# A minibinder for bacterial citrate lyase acyl carrier protein

The target is bacterial citrate lyase acyl carrier protein.

Target sequence: MKITKTGEAGREEKGDIYVKIEPASEGTGLKIDLTSSVERLYGERIRQTILDVLEEFGVEDAHVTAIDHGALDFVIRARVEAVLTYYSREEVSI

Starting binder sequence: GRRREPVYTYEKPLYQDRDTGHRVMVALHLYRDGSMKAARRITDADGNLLEEQDITLEEARRLAAQ

Predicted structure:
């Protein structure tokens, strides 16, 4: 899946995660800039959850910005899937 | 008539009732303004919605963690 336009979902609220996914040049890979109120304890888990969804959707190159305030695993998945399904999935023609 | 429609609904199956074939799941309805509502959903075996009850995000977390 090729990310062709920037998409975002979520809010910077307790129990939620803001997610933005931007296009990246071919060969860039996946870059995840995470800010989380629980980063020391759960930062790797949050990053892995985001990576898992990107991999499930076949995203090879993208820049993800995530701002987490204690979002649960299934909330993180829901937000990333929403971005990929509605905001970043389409290729730009012309 | 437009009531507020989610832009995305994430569903996690919980179980299926052996006697009726009904499926129970947790749903997260995501809206365009960024808001989110959790629900417990029950469908028949074919996926037709039978019941939906609003629940808190905390209750959804407990159900989805199992």
């Amino acid at each position: 899946m090729k990310i062709t336009k920037t998409g975002e979902a979520g809010r910077e609220e307790k129990g939620d995660i803001y997610v933005k996914i931007e296009p990246a040049s071919e060969g860039t890979g996946l870059k995840i800039d995470l800010t989380s109120s629980v980063e020391r304890l759960y930062g790797e888990r949050i990053r892995q959850t985001i990576l898992d969804v990107l991999e499930e959707f076949g995203v090879e190159d993208a820049h993800v910005t995530a701002i987490d305030h204690g979002a649960l695993d299934f909330v993180i998945r829901a937000r990333v899937e929403a971005v990929l399904t509605y905001y970043s999935r389409e290729e730009v023609s012309i | 008539g437009r009531r507020r429609e989610p832009v995305y609904t994430y569903e996690k199956p919980l179980y299926q009732d052996r006697d009726t074939g009904h499926r129970v799941m947790v749903a997260l309805h995501l809206y365009r303004d960024g808001s989110m509502k959790a629900a417990r959903r029950i469908t028949d075996a074919d996926g037709n919605l039978l019941e939906e009850q609003d629940i808190t995000l905390e209750e959804a977390r407990r159900l989805a963690a199992q």

All structures and binding outcomes here are computed rather than measured, and may be mistaken.

## 1. V26W/R61M

The V26W/R61M mutant shows reduced predicted binding relative to the starting design, which remains the baseline. Originally, binder Val26 grazes target Phe74, while binder Arg61 rests against target Leu72 and Phe74. The mutant cannot be placed reliably on the target, so contacts cannot show which edit is responsible.

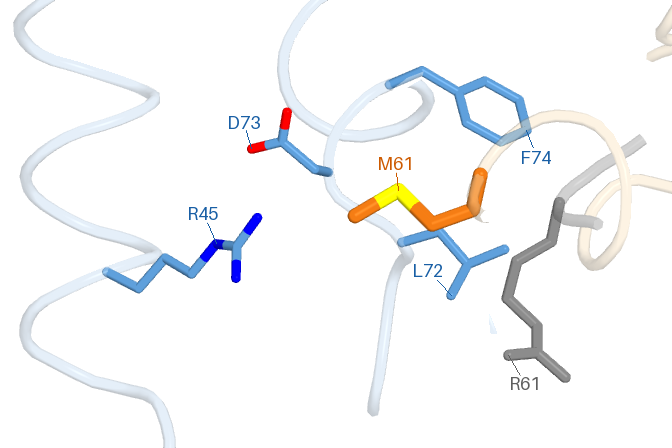
The R61M edit beside target Leu72, Asp73 and Phe74, with the old side chain gray, the new one orange and target residues blue. The close-ups each come from a single predicted structure, whose polar contacts are dashed; the text counts only contacts that most of the models share.

## 2. V7Y

In the V7Y mutant, modelled binding is stronger than in the baseline. Val7, on the binder's first strand, only skims target Tyr86 and Tyr87. Tyrosine settles against the target's helical residues Ala82 and Tyr86, probably because its ring spans a gap that valine leaves open. V7Y is carried forward.

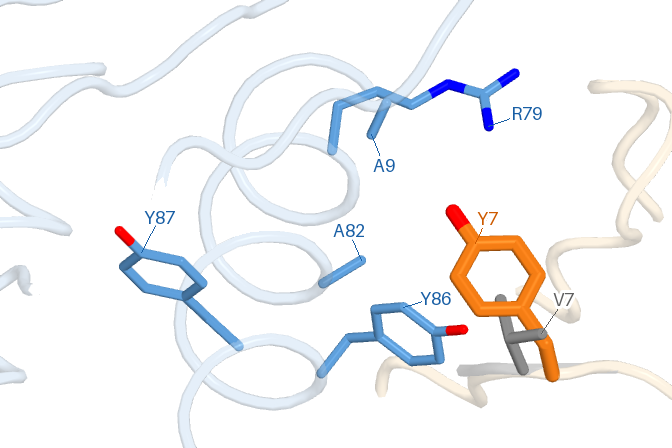
The V7Y edit with target Ala82, Tyr86 and Tyr87.

## 3. M36V/R40T

The prediction is that M36V/R40T weakens the interface. Both edits lie on the binder's third strand, where Met36 touches target Val75 and Arg40 has no consistent target partner. The shorter valine may lose that hydrophobic contact, but the mutant has no dependable bound structure and neither edit is isolated. The baseline stands.

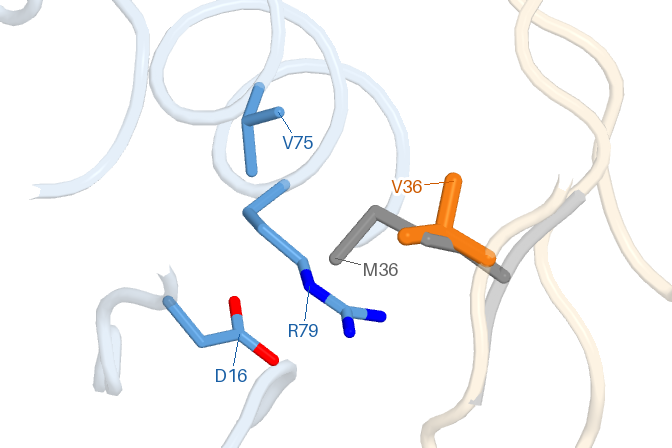
The M36V edit with target Asp16, Val75 and Arg79.

## 4. G34E/L57Q

With G34E/L57Q, the binder is expected to bind better than the baseline. Binder Gly34, on the third strand, offers only a backbone hydrogen bond to target Arg79. Glutamate keeps it and adds a salt bridge to that arginine. It also lies along target Ala9, Gly10 and Arg11, hydrogen-bonding to the Gly10 backbone and, through its own backbone, to Arg11.

On the binder's helix, position 57 only brushes the target before and after. The new contacts suggest that position 34 matters more, although the edits are not separated. Both enter the baseline.

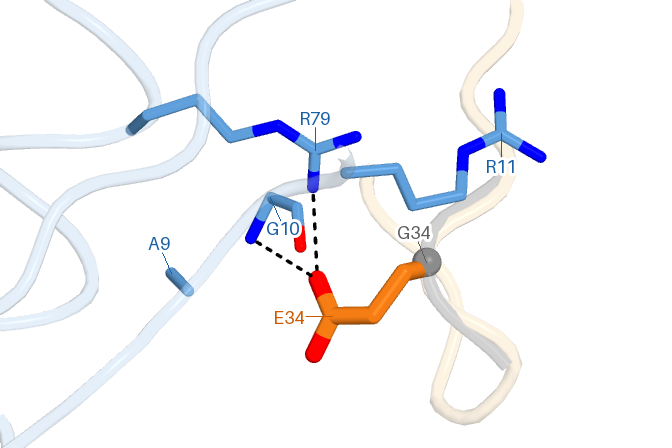
The G34E edit with target Ala9, Gly10, Arg11 and Arg79.

## 5. L30V/R61Y

The binder receives L30V/R61Y, and predicted binding declines. Leu30, on its second strand, sits against target Ala78 and Arg79, whereas valine scarcely reaches Arg79. Binder Tyr61 keeps the arginine's contact with target Leu72 and adds Phe74, while binder Met36 trades target Asp16 for Arg79. Lost packing at position 30 is a plausible cause, but the tyrosine may also cost something. Neither edit is kept.

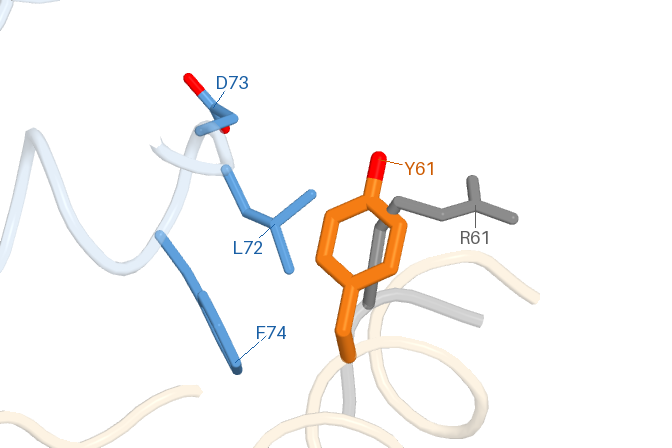
The R61Y edit with target Leu72, Asp73 and Phe74.

## 6. Y7V

The Y7V mutant shows reduced binding in the prediction. The restored valine touches target Tyr86 but misses Ala82, and binder Met36 loses target Asp16. This reversal supports the inference that position 7 benefits from a longer reach. Tyr7 stays in the baseline.

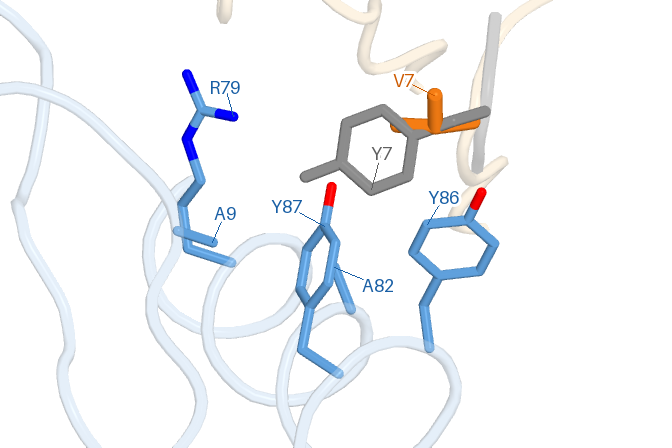
The Y7V edit with target Ala82, Tyr86 and Tyr87.

## 7. Y8F/E34F

In the Y8F/E34F mutant, computed binding is far weaker than in the baseline. On the binder's first strand, Phe8 still covers target Glu81, Ala82 and Thr85, but lacks the hydroxyl that hydrogen-bonds to Glu81. Binder Phe34 retains the packing and its own backbone hydrogen bonds, and reaches target Glu8. However, it gives up the bond to target Gly10 and the salt bridge with target Arg79.

Preserved packing is apparently not enough, though the loss cannot be assigned to either edit. Both are discarded.

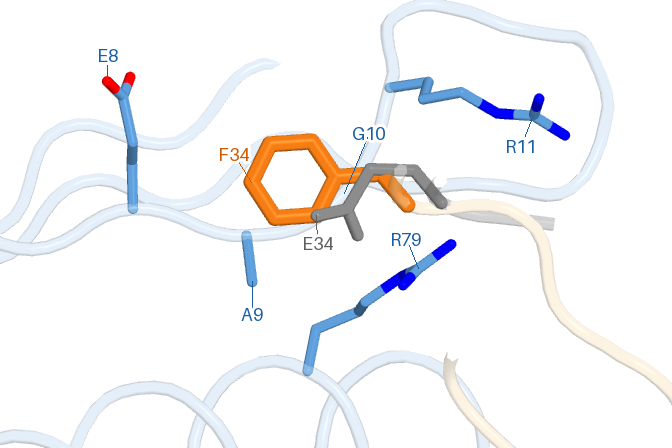
The E34F edit with target Glu8, Ala9, Gly10, Arg11 and Arg79.

## 8. Y10H/E34S

Modelling indicates that Y10H/E34S weakens the interface. Tyr10, on the binder's first strand, lies across target Arg77, Ala78 and Glu81. Histidine instead touches Phe74 and Ala78 and hydrogen-bonds to Glu81. Binder Ser34 retains only contact with target Arg11 and the backbone bond to target Arg79. Either smaller side chain may fill its site less well. The baseline is unchanged.

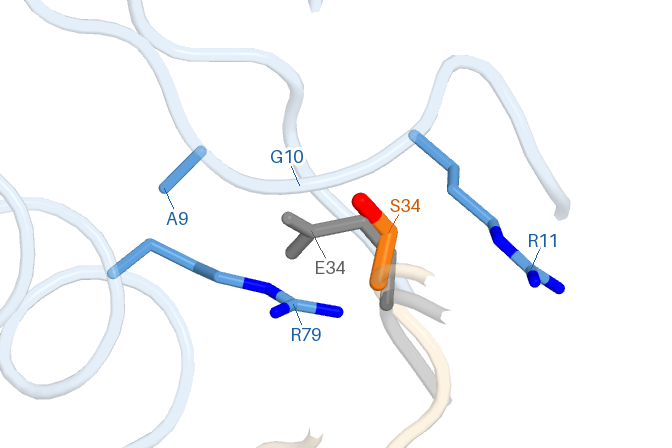
The E34S edit with target Ala9, Gly10, Arg11 and Arg79.

## 9. Y7F/L28F

With Y7F/L28F, the binder is expected to bind much more poorly than the baseline. Before the edits, binder Tyr7 meets target Ala82 and Tyr86, and Leu28, on the binder's second strand, meets target Phe74 and Val75. One edit removes a hydroxyl, while the other puts a rigid ring where it may not fit. No reliable complex emerges to distinguish these effects, and neither edit is retained.

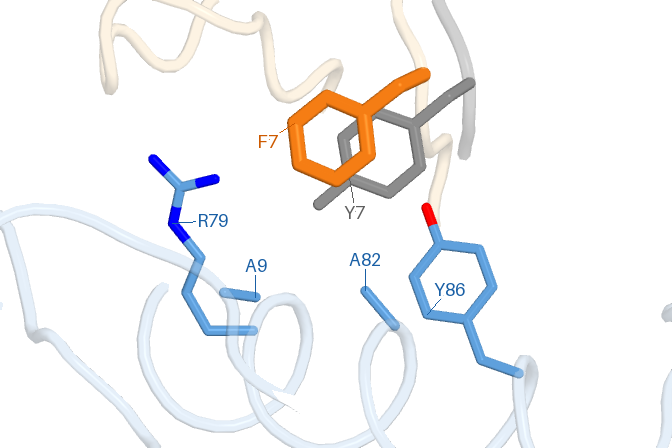
The Y7F edit, with the mutant laid onto the baseline's pose, beside target Ala82 and Tyr86.

## 10. E34T/R61N

The binder receives E34T/R61N, and predicted binding improves greatly. Binder Thr34 keeps the packing against target Gly10 and Arg11 and the backbone bonds to Arg11 and Arg79. The glutamate's salt bridge, Gly10 hydrogen bond and Ala9 contact disappear, so they seem dispensable here. Binder Asn61 touches target Leu72, as arginine does.

Elsewhere, binder Lys12 gains contact with target Phe74, binder Ala60 loses it, and binder Met36 leaves target Asp16. These contacts do not readily explain so large a gain, and neither edit can take sole credit. The pair joins the baseline.

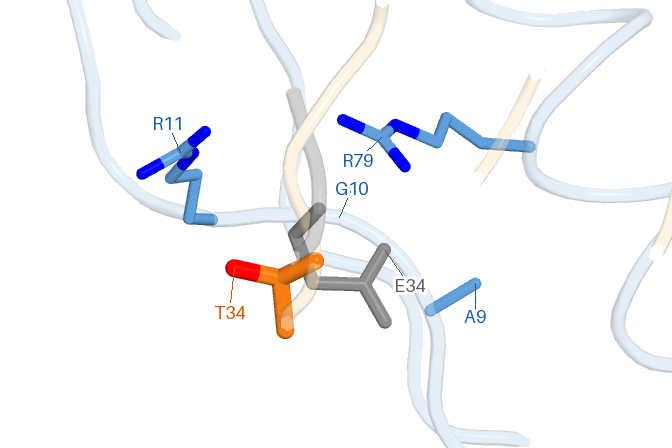
The E34T edit with target Ala9, Gly10, Arg11 and Arg79.

## 11. L28I

The L28I mutant shows sharply reduced predicted binding. Binder Leu28 touches target Phe74 and Val75, but isoleucine reaches only Phe74. Binder Val26 and Ala60 now meet target Phe74, and binder Asn61 hydrogen-bonds to its backbone. Meanwhile, binder Lys12 loses that residue and binder Leu30 loses target Arg79.

Isoleucine has leucine's size but branches closer to the backbone, which suggests that this site depends on shape as well as hydrophobicity. Leucine is retained.

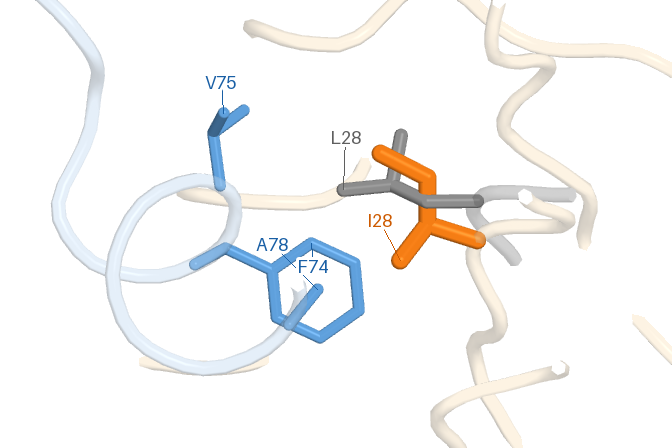
The L28I edit with target Phe74, Val75 and Ala78.

## 12. K12Q

In the K12Q mutant, modelled binding is much weaker than in the baseline. Lys12, on the binder's first strand, lies against target Phe74, which glutamine hardly touches. Lysine's long hydrocarbon chain and positive charge can both suit an aromatic ring, and may explain the preference.

Binder Val26, Leu28 and Met36 gain contacts with target Phe74, Ala78 and Arg79, respectively, while binder Leu30 loses Arg79. The added contacts evidently do not compensate, and lysine stays.

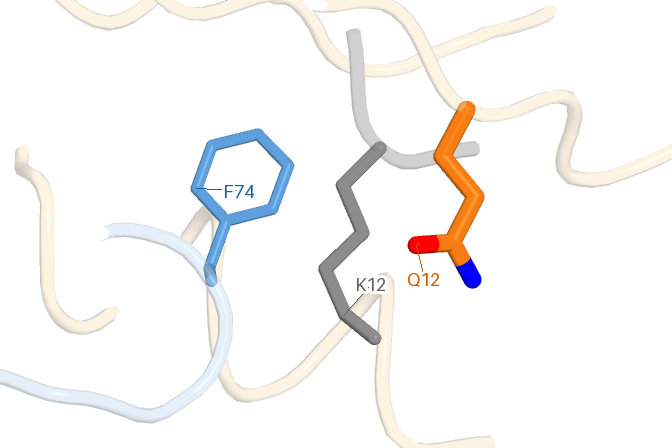
The K12Q edit with target Phe74.

## 13. L28F

The prediction is that L28F greatly weakens the interface. Binder Leu28 fits against target Phe74 and Val75, but with phenylalanine no trustworthy binding arrangement is found, perhaps because the ring crowds the site. This edit alone could therefore account for the Y7F/L28F result, leaving the effect of Y7F unknown. The baseline holds.

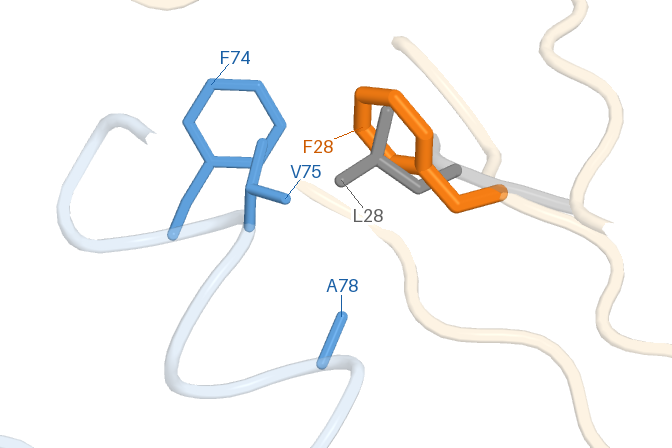
The L28F edit with target Phe74, Val75 and Ala78.

## 14. A60M

With A60M, the binder is expected to bind less well than the baseline. Ala60, on the binder's helix, is at the fringe of target Phe74, and methionine makes fuller contact. Binder Gln57 and Asn61 also meet that ring, and binder Met36 gains target Arg79. However, binder Lys12 and Ala64 lose Phe74, and binder Tyr7 loses target Tyr86. The extra bulk seems to displace more useful contacts, and alanine is kept.

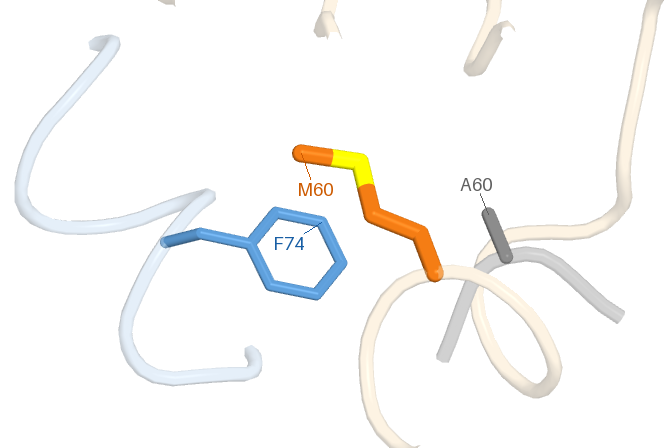
The A60M edit with target Phe74.

## 15. R32L/N61Y

The binder receives R32L/N61Y, and predicted binding declines steeply. In a binder loop, Arg32 grazes target Tyr87, and leucine only skims Tyr86 and Tyr87. Binder position 61 touches target Leu72 with either side chain. Elsewhere, target Phe74 gains binder Ala60 and loses binder Lys12. That loss may matter, but contacts at the edited sites explain little. Neither edit is adopted.

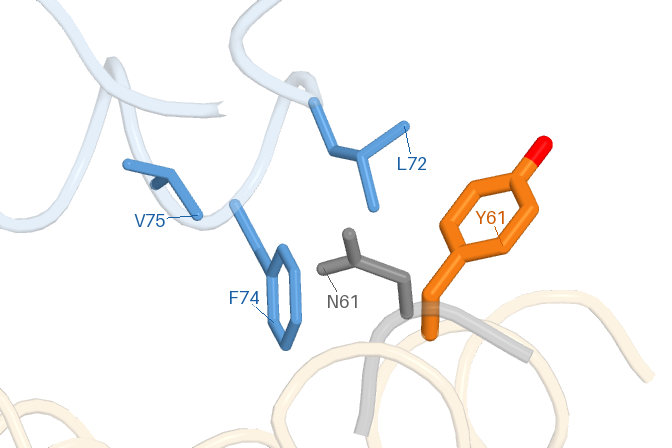
The N61Y edit with target Leu72, Phe74 and Val75.

## 16. L28H

The L28H mutant shows greatly reduced binding in the prediction. It replaces the binder leucine that meets target Phe74 and Val75 with a polar ring, probably a poor match in both shape and chemistry. Its position on the target is too uncertain to reveal new contacts, and the edit is dropped.

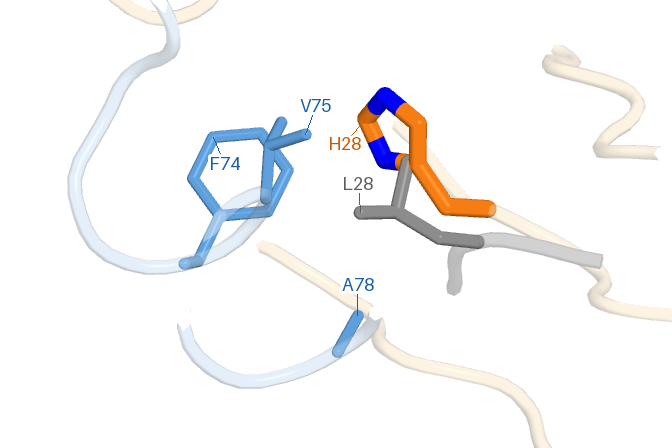
The L28H edit with target Phe74, Val75 and Ala78.

## What the target favors

The best design overall is mutant 10, which carries V7Y/G34T/L57Q/R61N relative to the start. It is predicted to bind far better than the starting design, with a confidently modelled interface.

Final binder sequence: GRRREPYYTYEKPLYQDRDTGHRVMVALHLYRDTSMKAARRITDADGNLLEEQDITQEEANRLAAQ

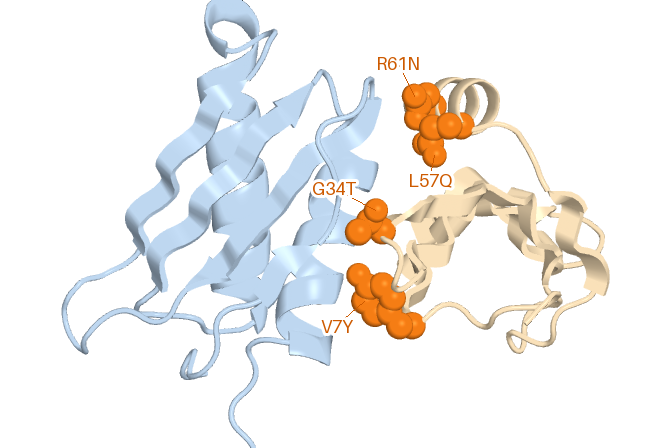
The final complex, with the target pale blue, the binder pale orange and side chains that differ from the start as orange spheres.

The predictions favor a closely fitted surface around target Phe74 and Val75. Binder Leu28 and Lys12 have the clearest support there, with a small alanine preferred at position 60. Binder Met36 and Ala64 complete this patch, and binder Asn61 meets nearby target Leu72.

Along the target's helical surface from Arg77 to Tyr87, the predictions favor tyrosine over valine at binder position 7. Binder Tyr10 and Leu30 also pack here, as does Tyr8 with its hydrogen bond to target Glu81, although these three are tested only in paired edits. At binder position 34, threonine fares best, in combination with Asn61, and its backbone bonds to target Arg11 and Arg79 without a salt bridge.

The predictions disfavor rings or isoleucine at binder position 28, glutamine at 12 and methionine at 60. Methionine or tyrosine at 61 also fares poorly, though always alongside another edit. Around target Phe74, preserving the existing fit appears more valuable than adding contacts.